Researcher: What is the starting design, and how does it sit on its target?

The target, the antitoxin component of a toxin-antitoxin system from unclassified Halobacteriales: MDEEPAAEVETARTALADARLLLDHGGSTEGVVNRLYYACFHAARAALYSRGEQPRSHGGVRTQFGQVVVLAGDAPREHGKLLRDLSDYRSVAEYASRTPAVDTRPLLADAEQFVDHAVSLVE

The starting 75-residue minibinder: EEEEESEDEKEEEMEIMEKAYKEQRKKAKKIKKKGGLSSLSPAELEKLYDAYEYLEEDFGDEGKEKVKKIKEVLQ

The two are predicted to dock like this:
């Protein structure tokens, strides 16, 4: 495994663990969503790096994951949707200063499946 | 502080869209030569429309215009 994808995988795993810690200890919905977003973002970027892609931005990761990974059949369409939804939830929390209307326990489970799957693609 | 949307991010998204458009246009040409959409299995057709939907969802009005042009190739 090349160092660049491996560093992204480690970052994704750390963010996921932080999201779980926040959720289990009464952390805010905004905090949990933020960590889940970055967990999935870094896992997606790891998969893209392993395929020789070098996205430069948040939008680049999201759009390229859909175009290169999901449409190739290497990840389910639900994972492309999750990455978009998490990006939207993050924007609501940061730009609108509002709590996203989402149940974080199921979202954590979905993000765990996303990260596990995306990491499996790095090999 | 929120990271502002940059000209680099918009440029990157445009590059990704143009690459996806070219790939789908080439695929549409091959489908046309095979006899059009009826040459596709149900699973292949579903994947094709998924790709069109992604272009429309990810790239707004410009993505929708690209999908229109691809569909014209199929006619």
């Amino acid at each position: 495994m090349d160092e660049e994808p491996a560093a992204e995988v480690e970052t994704a795993r750390t963010a996921l663990a932080d999201a779980r810690l926040l959720l289990d200890h009464g952390g805010s919905t905004e905090g949990v969503v933020n960590r889940l977003y970055y967990a999935c973002f870094h896992a997606a970027r790891a998969a893209l790096y392993s395929r020789g892609e070098q996205p430069r931005s948040h939008g680049g990761v999201r759009t390229q994951f859909g175009q290169v990974v999901v449409l190739a059949g290497d990840a389910p369409r639900e994972h492309g949707k999750l990455l978009r939804d998490l990006s939207d939830y993050r924007s609501v929390a940061e730009y609108a200063s509002r709590t996203p209307a989402v149940d974080t326990r199921p979202l954590l489970a979905d993000a765990e499946q996303f990260v596990d799957h995306a990491v499996s693609l790095v090999e | 502080e929120e990271e502002e949307e940059s000209e680099d991010e918009k440029e990157e998204e445009m590059e990704i869209m143009e690459k996806a458009y070219k790939e789908q246009r080439k695929k549409a040409k091959k489908i046309k030569k095979k006899g059009g959409l009826s040459s596709l299995s149900p699973a292949e057709l579903e994947k094709l429309y998924d790709a069109y939907e992604y272009l429309e969802e990810d790239f707004g009005d410009e993505g929708k215009e690209k999908v229109k042009k691809i569909k014209e190739v199929l006619q």

Modeller: All structures and binding outcomes here are computed predictions, not measurements. The binder's first helix lies along the target's P55 to T63 stretch. Binder E9 and E12 hydrogen-bond to the backbone there, I16 adds packing, and E13 and E15 form salt bridges with target R62 and R56. On the second helix, binder Y54 rests on target G66, V70 and L71, while nearby acidic residues pair with target R62, R77 and R84.

Researcher: What do the binder mutations D8Y, A51F and Y54V do?

Modeller: Predicted binding is about the same. Valine keeps the tyrosine's partners and adds target R77, while the new aromatic rings only graze the target. The binder shifts, trading some contacts for others, and the start remains the running best.

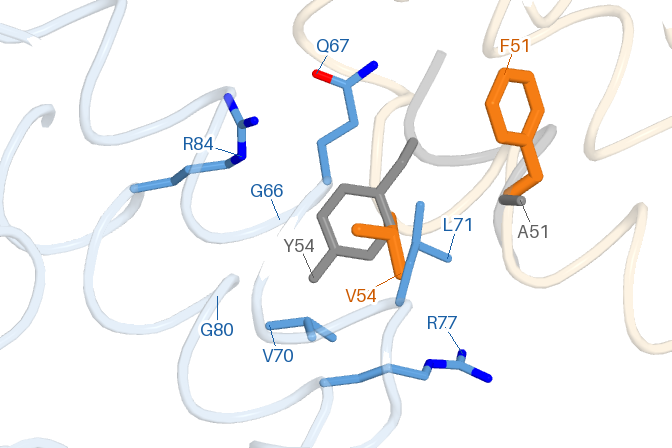
Y54V and A51F near target V70, L71 and R77, with old side chains gray, new ones orange and target residues blue. Only one of the repeated predictions is pictured each time, with dashes for its possible hydrogen bonds; only those that persist from model to model count as bonds in the text.

Researcher: And E3P with Y54Q?

Modeller: Predicted binding is much stronger, making this mutant the running best. Binder Q54 covers the same patch as the tyrosine, and P3, in the opening loop, only brushes target H58. Binder D58 gains packing on target G66 and hydrogen bonds to Q67. Perhaps the slimmer glutamine lets the helix settle, but neither mutation is tested alone.

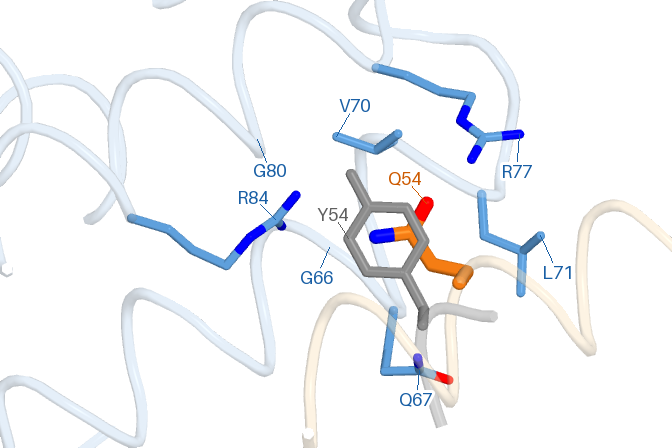
Y54Q beside target G66, Q67, V70 and L71.

Researcher: What about E2M, E12Q and D50V?

Modeller: They weaken predicted binding. Binder M2 and V50 gain packing, but Q12 lacks the glutamate's hydrogen bonds to target S57. The pose shifts, and binder E9 loses target G59. The disturbed first helix may outweigh the gains.

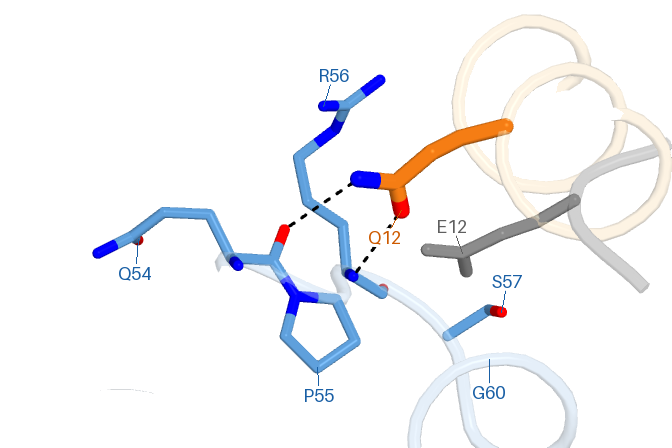
E12Q beside target Q54, P55, R56 and S57.

Researcher: How do E2D, A20G and Q54I fare?

Modeller: Predicted binding is far weaker, and the binder cannot be placed reliably, leaving no new contacts to interpret. Glycine may loosen the first helix, and branched isoleucine may fit poorly where glutamine meets target G66, V70 and L71.

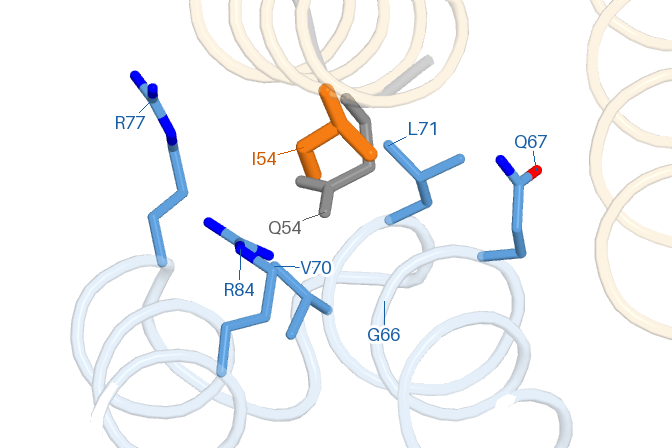
Q54I with target G66, V70 and L71.

Researcher: What follows from E1I, E9F and L55F?

Modeller: This mutant's predicted binding is much weaker. Binder F9 lies against target S57, H58 and G59, but its ring cannot make the glutamate's hydrogen bond to the G59 backbone. Binder I1 and F55 have little or no target contact. A bulky nonpolar group may be unsuited to position 9, though its effect is not isolated.

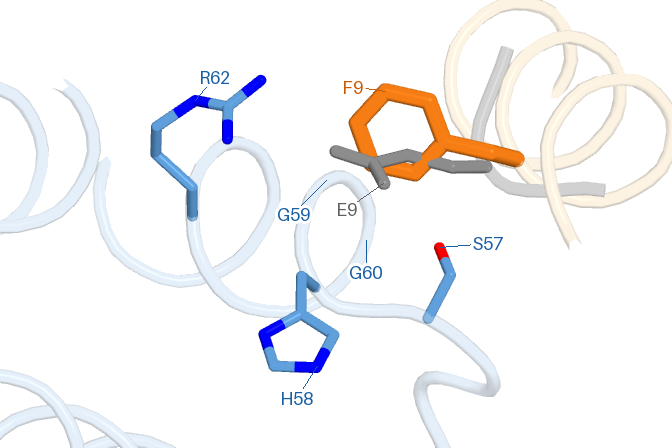
E9F beside target S57, H58 and G59.

Researcher: And E12Q alone?

Modeller: Predicted binding weakens sharply, with no dependable pose. Binder E12 hydrogen-bonds to the backbone of target R56 and S57, and to the S57 side chain. Glutamine is nearly the same size, so the site probably needs the charged carboxylate with its two accepting oxygens.

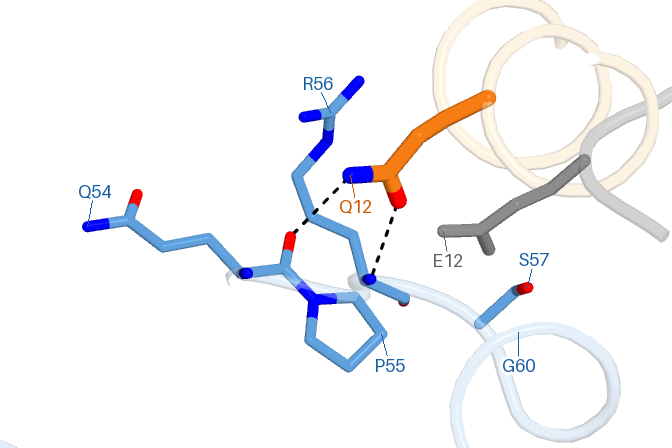
E12Q with target P55, R56, S57 and G60.

Researcher: What happens with D58E and F59M?

Modeller: The pair gives far weaker predicted binding and an uncertain placement. In the running best, binder D58 bonds with target Q67 and R84, while binder F59 leans on target T63 and Q67. Lengthening the acid or removing the ring could spoil that fit, however conservative each looks.

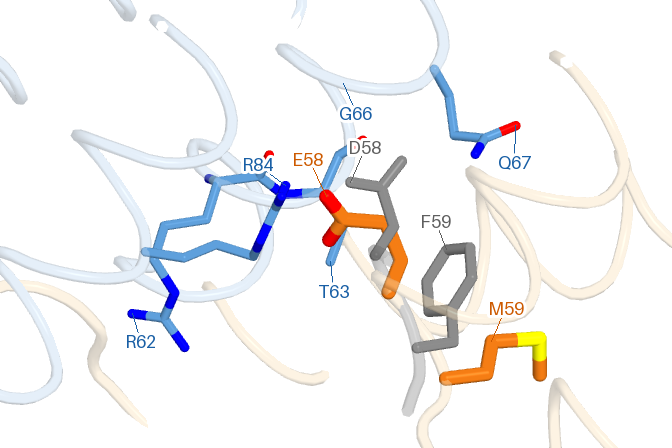
D58E and F59M, overlaid on the earlier pose, near target T63, Q67 and R84.

Researcher: What does E4P do?

Modeller: Predicted binding is essentially unchanged. This loop position goes from no stable contact to grazing target H58, which binder E5 now also meets. These peripheral contacts seem to add little, and the mutation is not kept.

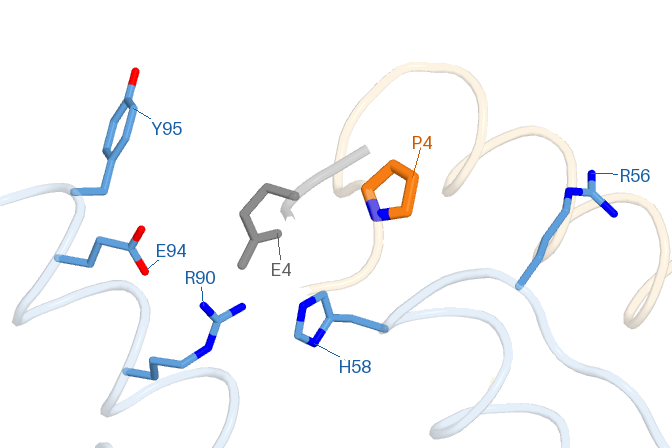
E4P near target R56 and H58.

Researcher: And Y49D?

Modeller: Predicted binding is stronger, and Y49D joins the running best. Neither residue at this second-helix position holds a steady target contact, so contacts do not explain the gain. Extra negative charge may suit the arginine-rich target surface.

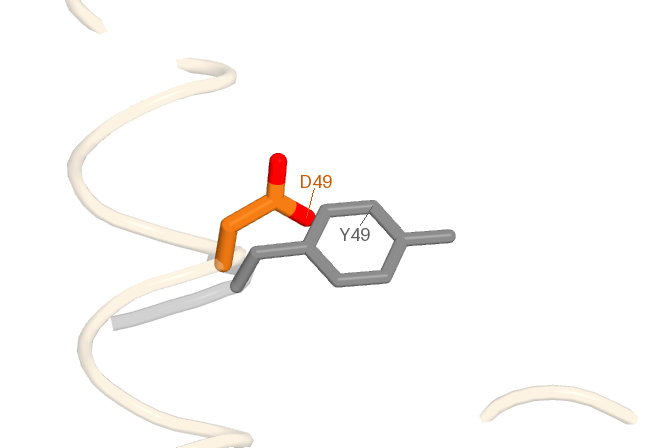
Y49D, with no target residue close enough to draw.

Researcher: How about E9K with E57D?

Modeller: Predicted binding holds level, so the running best stands. Binder K9 keeps target S57 but loses H58 and G59, while binder E5 picks up target H58. Binder D57 retains the salt bridge to target R77 but not R84. Apparently the lost bonds are dispensable here.

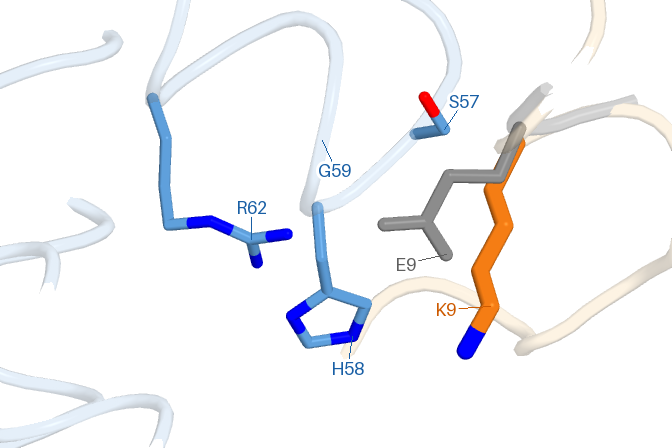
E9K near target S57, H58 and G59.

Researcher: What comes of E11D, A51L and E57Q?

Modeller: Much weaker binding is predicted, without a trustworthy pose. Binder E11 has only a glancing contact to lose. Leucine might crowd the spot where binder A51 meets target L71, and neutral Q57 cannot form salt bridges with target R77 and R84. Their effects cannot be separated.

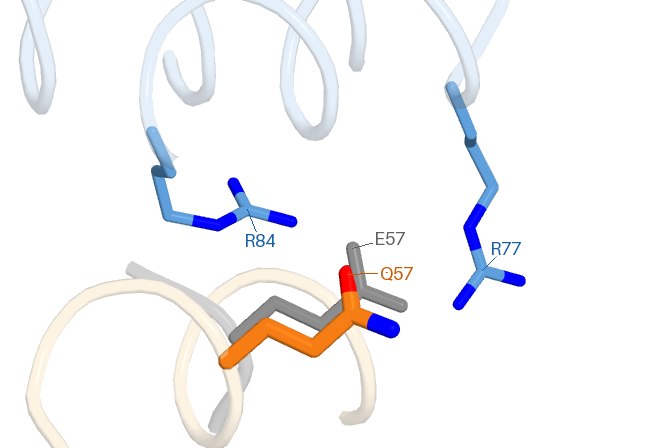
E57Q, overlaid on the earlier pose, with target R77 and R84.

Researcher: And I16N?

Modeller: It makes predicted binding weaker. Isoleucine on the first helix sits against target G60 and Q64. Asparagine keeps Q64 and adds a hydrogen bond to target T63, but loses G60. Nonpolar packing seems worth more here than the new bond.

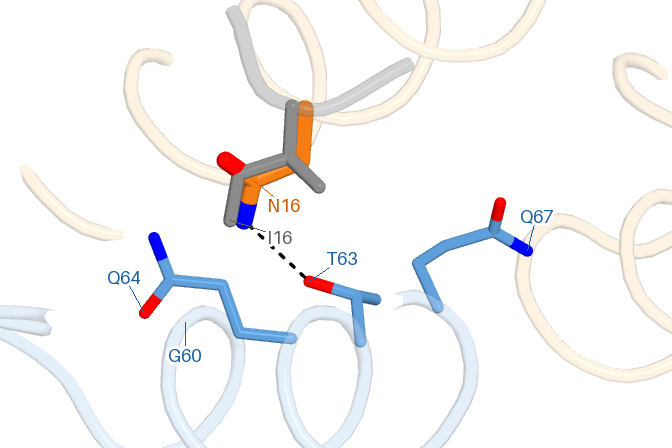
I16N among target G60, T63 and Q64.

Researcher: What about P3F and E9A?

Modeller: Predicted binding comes out weaker. Binder F3 finds no lasting contact, and A9 only skims target S57, giving up H58 and G59. Since the lysine mutant tolerates similar losses, position 9 may simply prefer a long polar side chain, or losing the proline may matter.

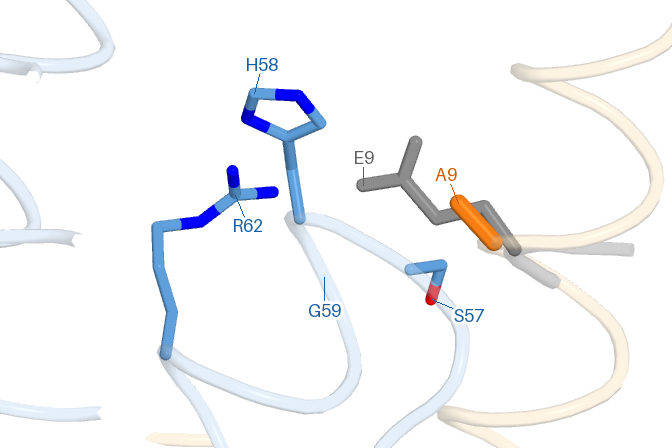
E9A beside target S57, H58 and G59.

Researcher: How do Q54F, E57G and D58N fare?

Modeller: They strengthen predicted binding, and all three enter the running best. Binder F54 keeps target G66 and L71 and exchanges V70 for T63 and Q67. Binder N58 trades the aspartate's bonds for a hydrogen bond to target R62 and packing on T63 and R84. Binder G57 gives up its position's salt bridges, but D49 now pairs with target R77 in place of binder E53, and binder I16 and A20 meet target Q67. This repacking plausibly outweighs the losses, though no single mutation can be credited.

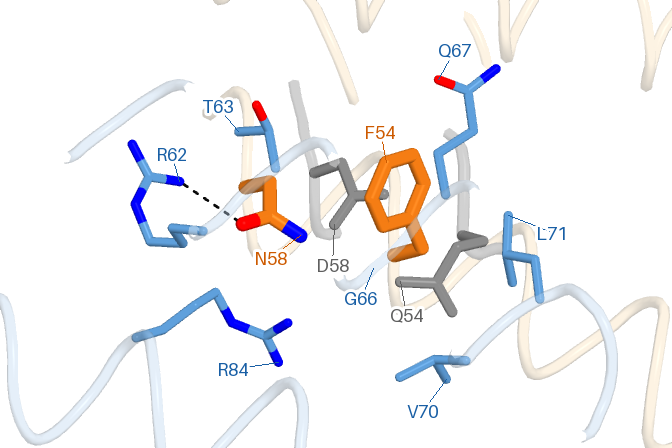
Q54F and D58N among target R62, T63, Q67, L71 and R84.

Researcher: And E12K with E15S?

Modeller: Predicted binding is weaker. Both positions disengage, losing binder E12's hydrogen bonds and E15's salt bridge to target R56. That arginine may also repel the lysine. New contacts from the binder's opening loop to target Y38, F41 and S57 apparently do not compensate.

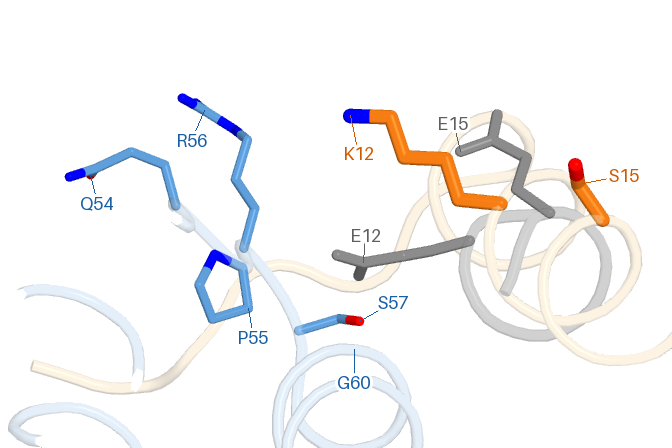
E12K and E15S near target P55, R56 and S57.

Researcher: What do P3K, D50I and F54T do?

Modeller: They leave predicted binding far weaker. Binder I50 gains packing on target V70 and L71 but forfeits the R77 salt bridge, and binder T54 loses target G66 and L71. Position 3 stays out of contact, while binder E9 and E12 lose target G59 and G60, respectively. Removing the charge and the ring may unsettle both helices.

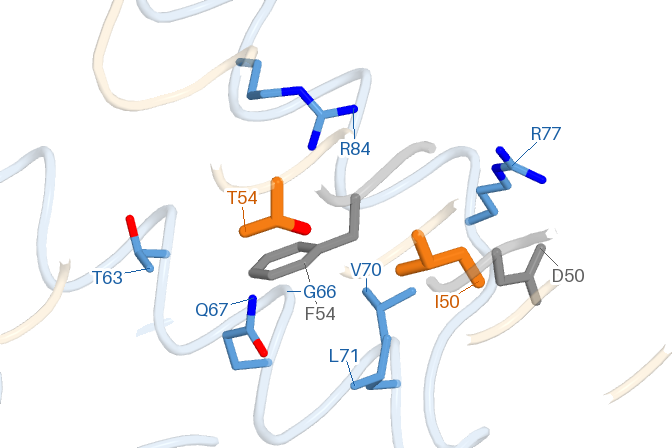
F54T and D50I near target T63, Q67, L71 and R77.

Researcher: Which design is best overall?

Modeller: The one carrying E3P, Y49D, Y54F, E57G and D58N relative to the start. Its predicted binding is much stronger than the start's, and its interface is modelled with confidence.

Its sequence: EEPEESEDEKEEEMEIMEKAYKEQRKKAKKIKKKGGLSSLSPAELEKLDDAYEFLEGNFGDEGKEKVKKIKEVLQ

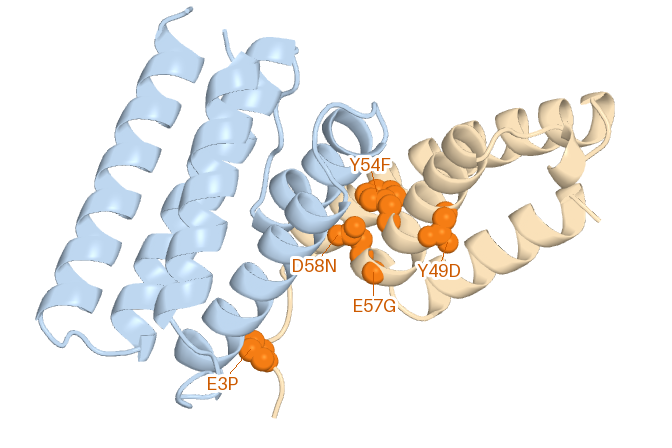
The whole final complex, with the target pale blue, the binder pale orange and side chains that differ from the start as orange spheres.

Researcher: So what does this target want from a binder?

Modeller: On the binder's first helix, the predictions favor glutamate at 12, against target R56 and S57, and a nonpolar side chain such as isoleucine at 16. Single mutations support both. Position 9 appears to accept glutamate or lysine, while mutants with alanine or phenylalanine there do worse.

On the second helix, they favor glutamine or phenylalanine at 54 over target G66 and L71, the latter together with binder G57 and N58, with F59 retained against target T63. Acidic binder residues surround this packing: 8, 13 and 15 face target R56 and R62, and 49, 50 and 53 face target R77 and R84, though not every salt bridge is needed.

The predictions argue against neutralizing or reversing the charge at binder position 12, or putting asparagine at 16. More tentatively, they give no reason to use valine, isoleucine or threonine at 54, since no mutant carrying one improves.